The starting design is a 94-residue helical minibinder that lays its first two helices against a thioredoxin from Bacteroidota.

Target sequence: MKSQVEVFTANCPVCDPVVKMIEELTCDGCEVTTYDLVKKCDDKTCLTKMNEYGVQKIPAIAVNGKLLDCCKDSAITKEKLIEAGIGQN

Starting binder: SEEEWNRIKKRLFRIFVRAFLDQLKLIRKARENGDYELEEDYLRRLLQFHRDVIEVMEEYGMDPEKEYKELVKFMDEEDKEDDKEFREIMKRHQ

Backbone model:
Amino acid sequence: MKSQVEVFTANCPVCDPVVKMIEELTCDGCEVTTYDLVKKCDDKTCLTKMNEYGVQKIPAIAVNGKLLDCCKDSAITKEKLIEAGIGQN
Amino acid sequence: SEEEWNRIKKRLFRIFVRAFLDQLKLIRKARENGDYELEEDYLRRLLQFHRDVIEVMEEYGMDPEKEYKELVKFMDEEDKEDDKEFREIMKRHQ
């Protein structure tokens, strides 16, 4: 089944490796939504989602409605993204 | 509520400040590796990112300078040292 992937980013250098990893892992098996936090959200959805997930730093990734544990305290890696279900369809 | 939205905006700004300090670490790493082209690119992107953050926070009705002063009070020692270097960079490029 397709994974629902939500990415919180600001298109900054700290985000580049994670965005690249997601692009490399996501062919046609994932639905990816990217929230660029430096662009104003017309309907405030990006800020609401950021708050509900408890995002504390960027880049941050939620898969199927759950913020990845790596995004709270540790580095994001391809291994962790695959374990979360990205690219396994 | 208006209070909830103010808390969300403050959290967003805190996230941005963390990203500034994280980008500084990338700049140092590039310098330590001798990759001066990457260091320069990361610095340019940090300056643009800072402008973008100030702009969006002001569009949300927040005073970035005031909020920054409050946030600094709660930084640990490592973050304060990183913040000092960040501020020096911003001053040099103003």

Helix 1 runs from target L47 and M50, past I58, to the loop carrying target C12, P13 and V14. Helix 2 returns alongside it, from target P13 to V38 and K40. All structures and outcomes here are computed predictions, not lab measurements.

Each mutant is built on the best design so far, called the reference, and compared with it. Residues belong to the binder unless marked as the target's.

## Mutant 1

W5→E + K25→R + L71→A is predicted to bind on par with the starting design. W5 lies against target K44 and L47; glutamate gives up the leucine but forms a salt bridge with the lysine, plausibly an even trade. Positions 25 and 71 make no lasting target contact.

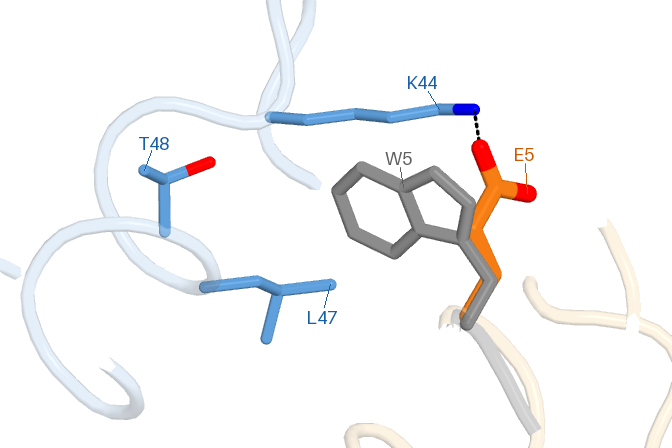
W5→E near target K44, L47 and T48, with the old side chain gray, the new one orange and target residues blue. Throughout, dashed lines are the polar contacts of just the one model drawn; the description keeps to bonds found in a majority of the models.

## Mutant 2

The predicted verdict on Q23→H + D52→N + E59→F is essentially unchanged binding. H23 keeps target P13 but loses V14, and N52 stays on target V38. F59 and E55 engage target K40 as Y60 leaves it, so gains and losses may cancel.

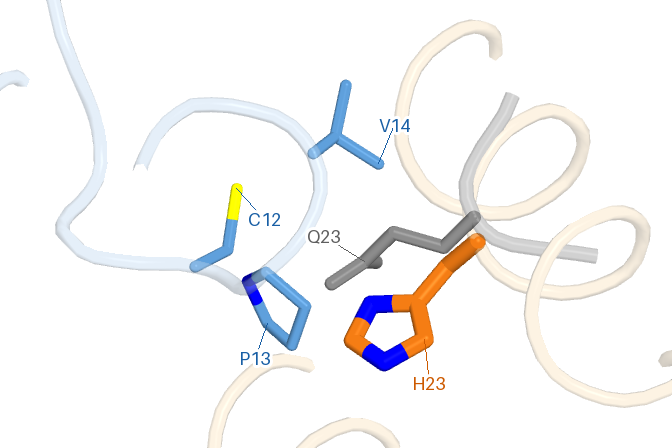
Q23→H beside target C12, P13 and V14.

## Mutant 3

With R18→H + Q23→E + V56→L, modelled binding holds steady. E23 adds a hydrogen bond to the backbone of target V14, while H18 drops a faint contact with target K57. L56 meets target V38 and K40 as valine does, suggesting room for a larger side chain.

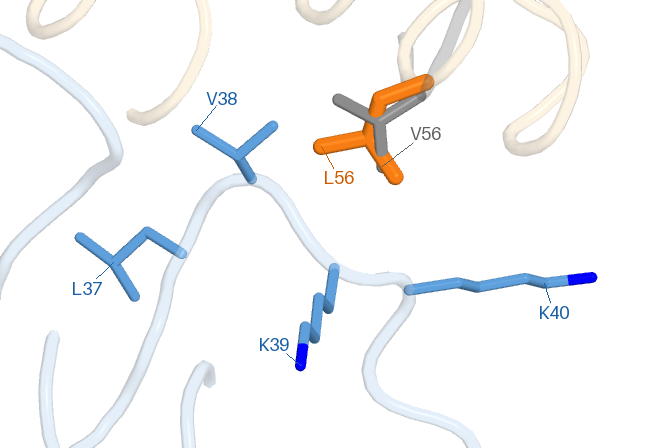
V56→L beside target L37, V38, K39 and K40.

## Mutant 4

The complex bearing L12→E + A19→I + E59→Y is expected to be looser than with the reference. L12 sits among target L37, L47 and M50. Glutamate loses the first and puts a charge against the other two, a probable cost on such a greasy surface. I19 reaches target C12 and Y59 meets target K40, without rescuing the mutant.

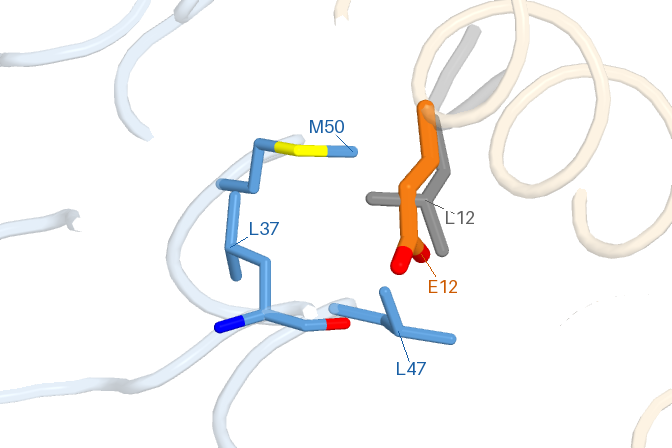
L12→E among target L37, L47 and M50.

## Mutant 5

Modelling suggests that W5→M + A19→L + D52→R enhances recognition of the target. Where A19 touches only target I58, the longer leucine spans target C12, V14 and I58. M5 and R52 keep their predecessors' partners, while R11 and I15 slip off target M50. Filling the hydrophobic space at position 19 is a plausible explanation, though no substitution is tested alone. All three carry forward into the new reference.

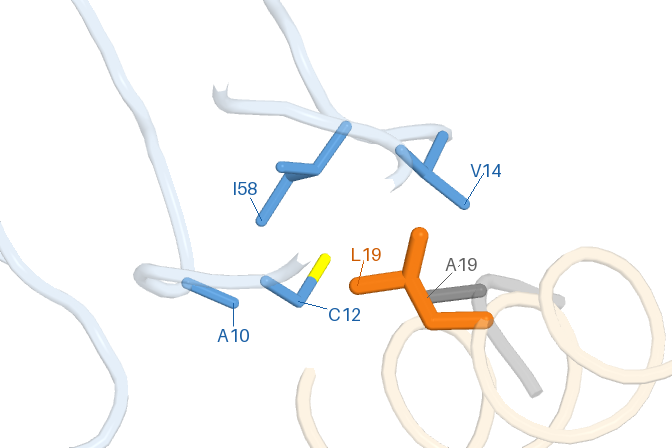
A19→L near target A10, C12, V14 and I58.

## Mutant 6

I8→N + I15→D + D22→L + Q23→V is expected to bind about as tightly as the reference. N8 leaves target L47 and N51 for a hydrogen bond to target Q56. D15 sheds most of isoleucine's packing but bonds to the backbone of target I58. These polar links, with L22 settling on target V14, may offset the losses.

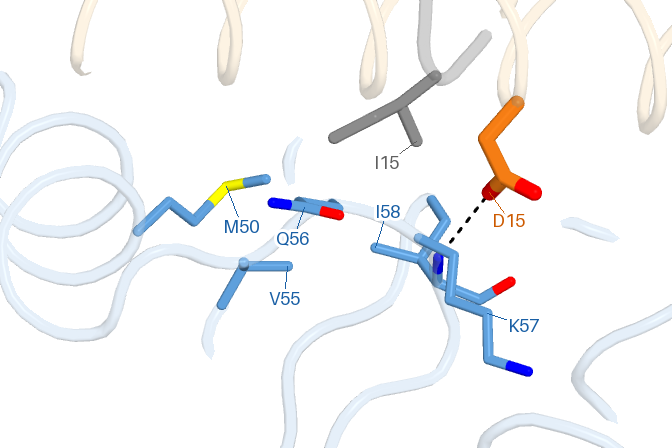
I15→D beside target M50 and V55 through I58.

## Mutant 7

For K9→L + D22→E + D41→Y + E55→K, the computed verdict is improved binding, and all four join the reference. L9 contacts target L47 as lysine does, but is arguably a better match for that nonpolar neighbour. E22 only grazes target V14, and Y41 and K55 have no consistent partners. Elsewhere, E4 gains a hydrogen bond to target N51 and R45 reaches target C12, so some benefit may be indirect.

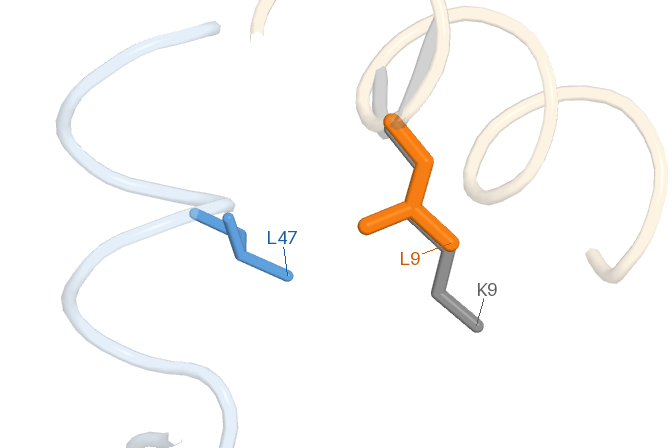
K9→L next to target L47.

## Mutant 8

With M5→I + Q23→E + Y42→A + R52→Y, the complex is predicted to be far looser. A42 hardly reaches target P13, and both I5 and L9 lose target L47. Aromatic rings stack well on proline, so removing Y42 may be costly. New hydrogen bonds from E23 and Y52 to the target backbone do not make up the difference.

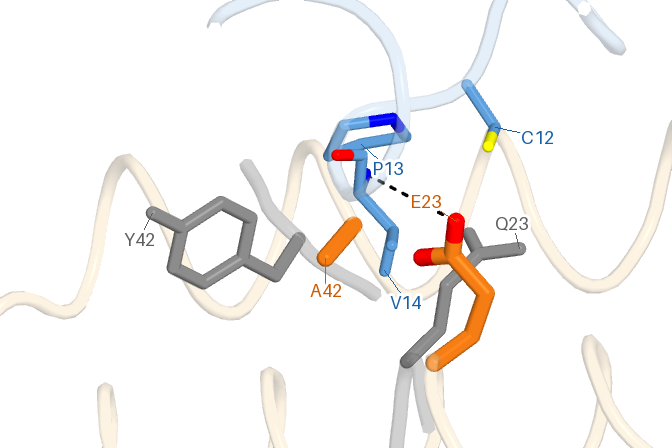
Q23→E + Y42→A around target C12, P13 and V14.

## Mutant 9

Under E4→V + R11→K + Y42→R, predicted binding worsens sharply. In the reference, E4 and R11 hydrogen-bond to target N51, R11 also bonds to the backbone of target V55, and Y42 covers target P13. The mutant cannot be placed reliably on the target, so there are no new contacts to explain the drop.

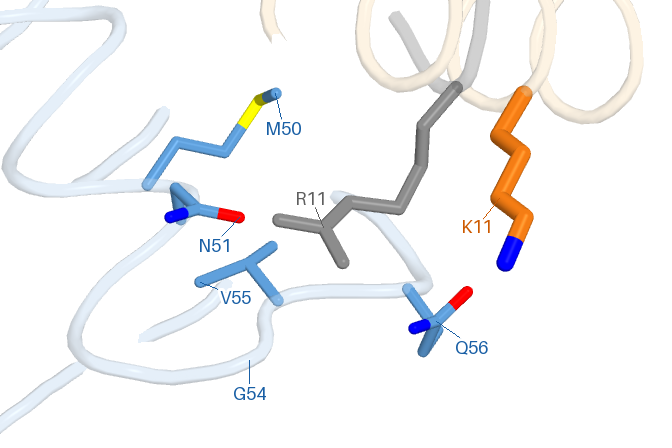
R11→K overlaid on the reference pose, near target M50, N51 and V55.

## Mutant 10

Modelling suggests that E4→D + L12→D + Y42→W severely hinders recognition. Again, no dependable bound arrangement emerges. Aspartate would bring a charge to where L12 meets target L37 and M50, echoing mutant 4, but the shorter residue at 4 or the bulkier ring at 42 could also contribute.

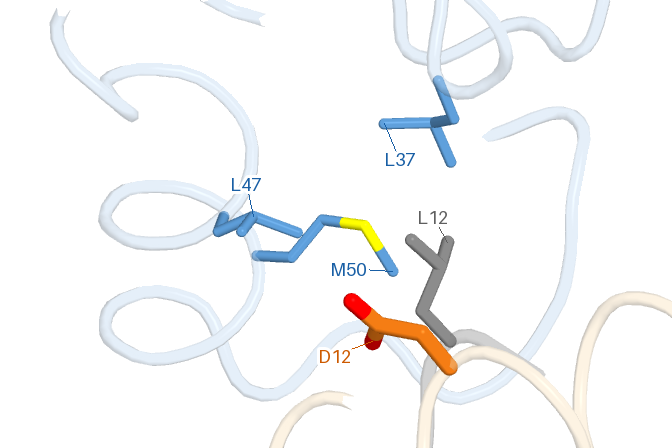
L12→D with target L37, L47 and M50.

## Mutant 11

Q23→D + L26→V + R45→M + Y60→D is predicted to bind more loosely than the reference. M45 lies along the target loop but cannot form arginine's salt bridge with target D16. D60 loses everything tyrosine holds: target K40, L47 and the backbone of C41. V26 also recedes from target P13, and together these losses seem to outweigh D23's new bond to the target backbone.

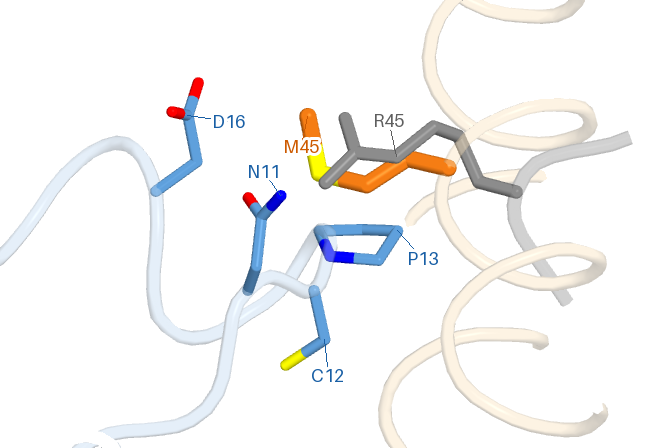
R45→M beside target N11, C12, P13 and D16.

## Mutant 12

The predicted verdict on M5→W + L19→A + E22→D + R52→D is reduced binding. All four restore starting residues. A19 loses target C12 and V14, while the other three keep their partners. This supports the case for leucine at 19, still without isolating it.

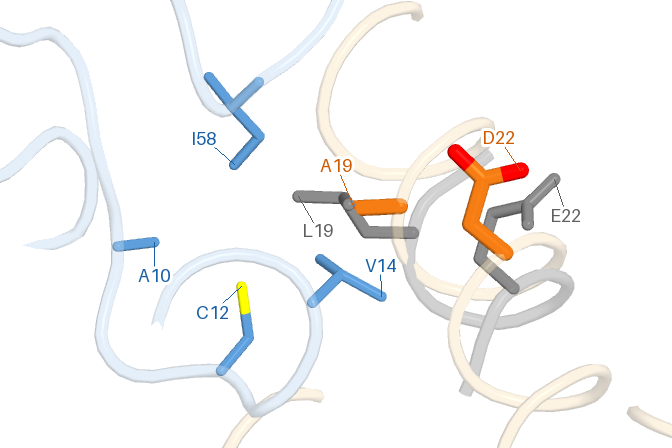
L19→A + E22→D near target A10, C12, V14 and I58.

## Mutant 13

With L26→M + M62→A + K91→R, computed binding stays level. M26 keeps target P13 and adds V14, while positions 62 and 91 lie off the interface. The bond from E4 to target N51 disappears, which suggests it is dispensable.

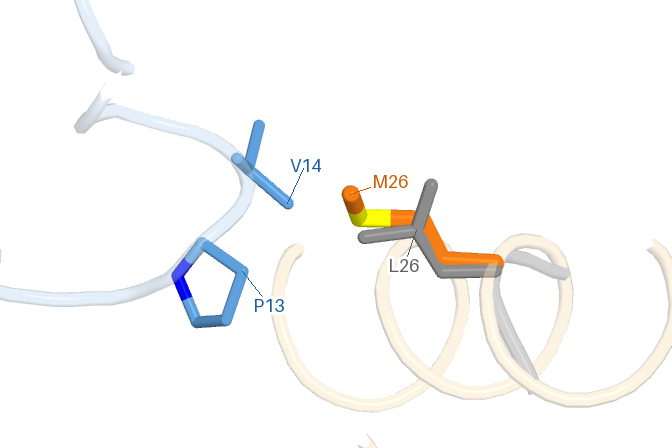
L26→M against target P13 and V14.

## Mutant 14

The complex with R18→Q + L26→M + Q48→E is expected to be about as tight as with the reference. This time M26 touches only target P13, just like leucine. Q18 brushes target Q56 and E48 finds no partner, leaving the interface much as it is.

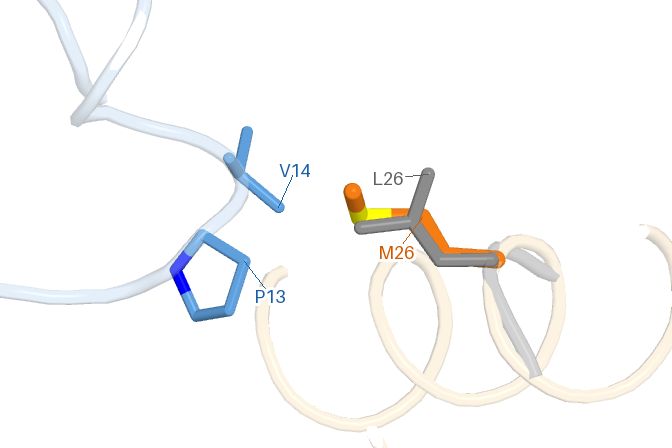
L26→M in this mutant, beside target P13 and V14.

## Mutant 15

The prediction is that I8→L + F16→M + E22→D + Y42→M hinders recognition. L8 retains target L47 and N51, and D22 still skims target V14. The two lost rings are likelier causes: M16 trades target V38 for the smaller A10, and M42 lets go of target P13.

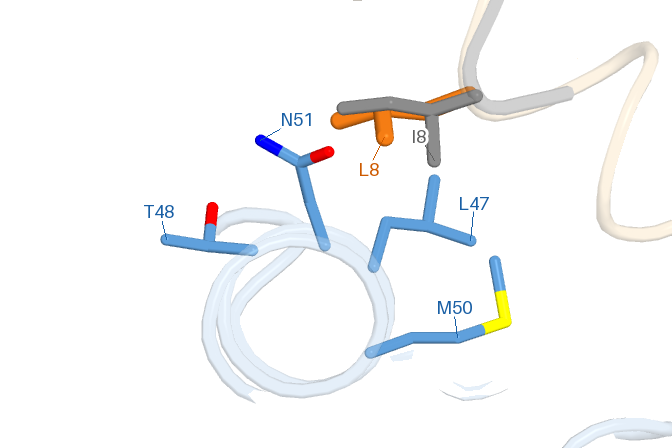
I8→L near target L47, T48, M50 and N51.

## Mutant 16

M5→F + L12→I + Y42→Q + Y60→F is expected to bind far more loosely. Lacking tyrosine's hydroxyl, F60 loses the hydrogen bond to the backbone of target C41, and it shifts from target K40 to K44. I12 exchanges target L37 for L47, and Q42 leaves target P13. Even conservative swaps can rearrange contacts, though their separate costs are unknown here.

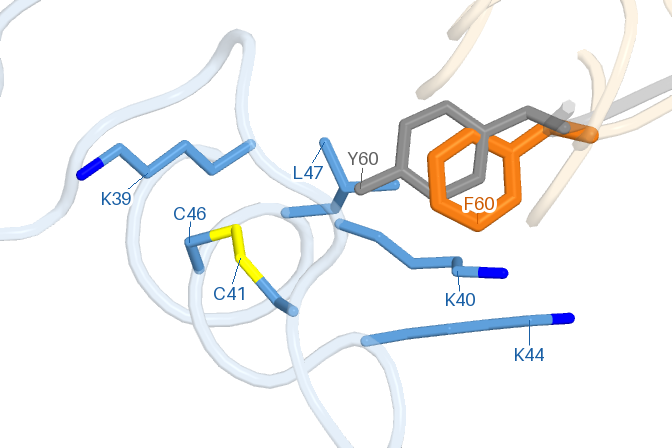
Y60→F near target K40, C41, K44 and L47.

## Mutant 17

For R11→Q + Y36→R + D83→A, the modelled verdict is little change in binding. Q11 gives up arginine's hydrogen bonds to target N51 and V55, and the other two sit away from the target. Those bonds appear optional, which hints that position 11 is not the main trouble in mutant 9.

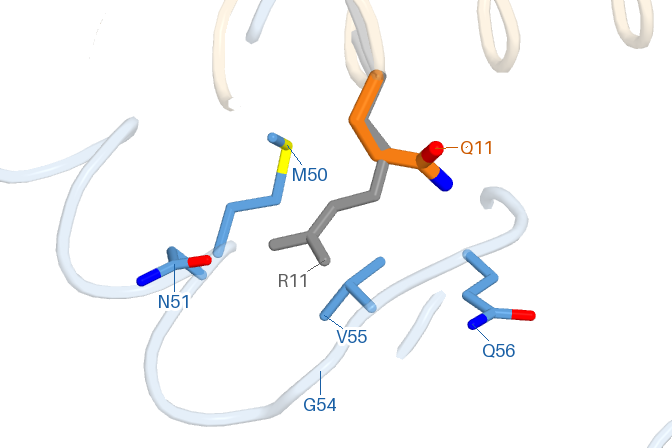
R11→Q beside target M50, N51, V55 and Q56.

## Mutant 18

With I8→H + L12→F + F49→L + Y60→R, predicted binding falls steeply. H8 keeps its partners, but F12 moves off target M50, L49 loses target A10 and C12, and R60 forfeits the bond to target C41. Disturbing both helices at once probably explains the size of the fall.

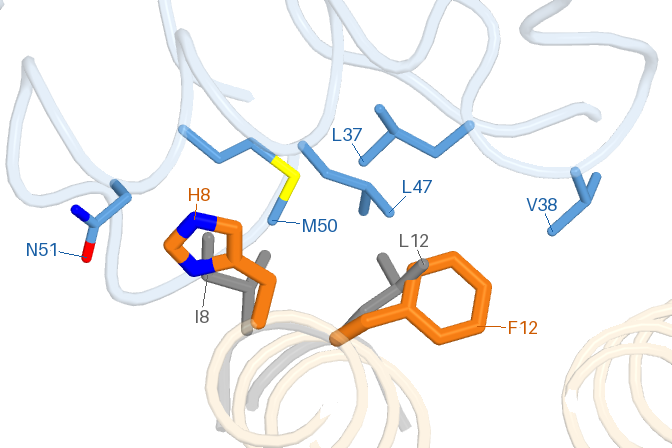
L12→F + I8→H among target L37, V38, L47, M50 and N51.

## Mutant 19

The complex bearing I15→L + F16→R + E22→I is predicted to be far looser, with no trustworthy placement of the binder. In the reference, F16 rests on target L37 and V38, and I15 on target V55, Q56 and I58. A charged arginine on that hydrophobic patch is the natural suspect, but no new contacts can confirm it.

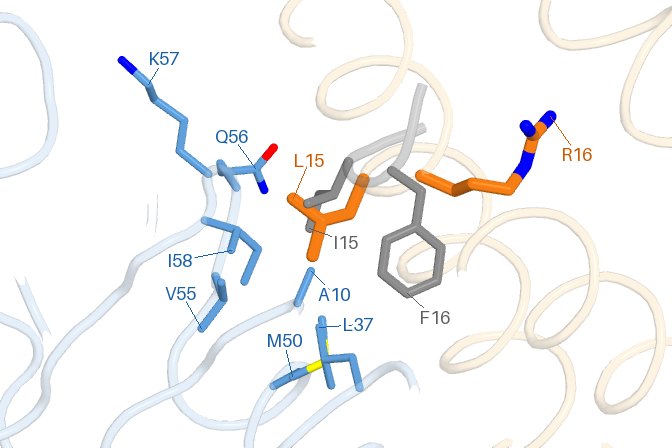
I15→L + F16→R with target L37, M50 and V55 through I58.

## The final design

The best design is mutant 7, predicted to bind far better than the start, with a confidently modelled interface. It carries W5→M + K9→L + A19→L + D22→E + D41→Y + D52→R + E55→K.

Final binder: SEEEMNRILKRLFRIFVRLFLEQLKLIRKARENGDYELEEYYLRRLLQFHRRVIKVMEEYGMDPEKEYKELVKFMDEEDKEDDKEFREIMKRHQ

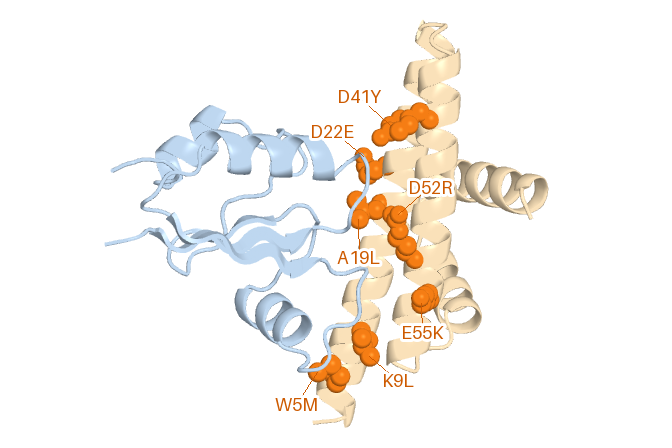
The final complex, with the target pale blue, the binder pale orange and side chains that differ from the start as orange spheres.

## What this target wants

The predictions favor a hydrophobic stripe along helix 1: M5 and L9 on target L47, L12 and F16 around target L37, and L19 spanning target C12, V14 and I58. On helix 2 they favor tyrosines at both ends of the interface, Y42 against target P13 and Y60 bonded to the backbone of target C41. Between them, R45 pairs with target D16 and F49 covers target A10, C12 and V38, though each is replaced only once.

Positions 8, 11, 15, 23 and 26 tolerate some variation, and extra hydrogen bonds do not reliably improve predicted binding. The predictions argue against charge at 12 or 16, shrinking 19 to alanine, and giving up either tyrosine. Every mutant that replaces L12, F16, Y42 or Y60 fares worse, always alongside other substitutions, so these are the first residues to preserve.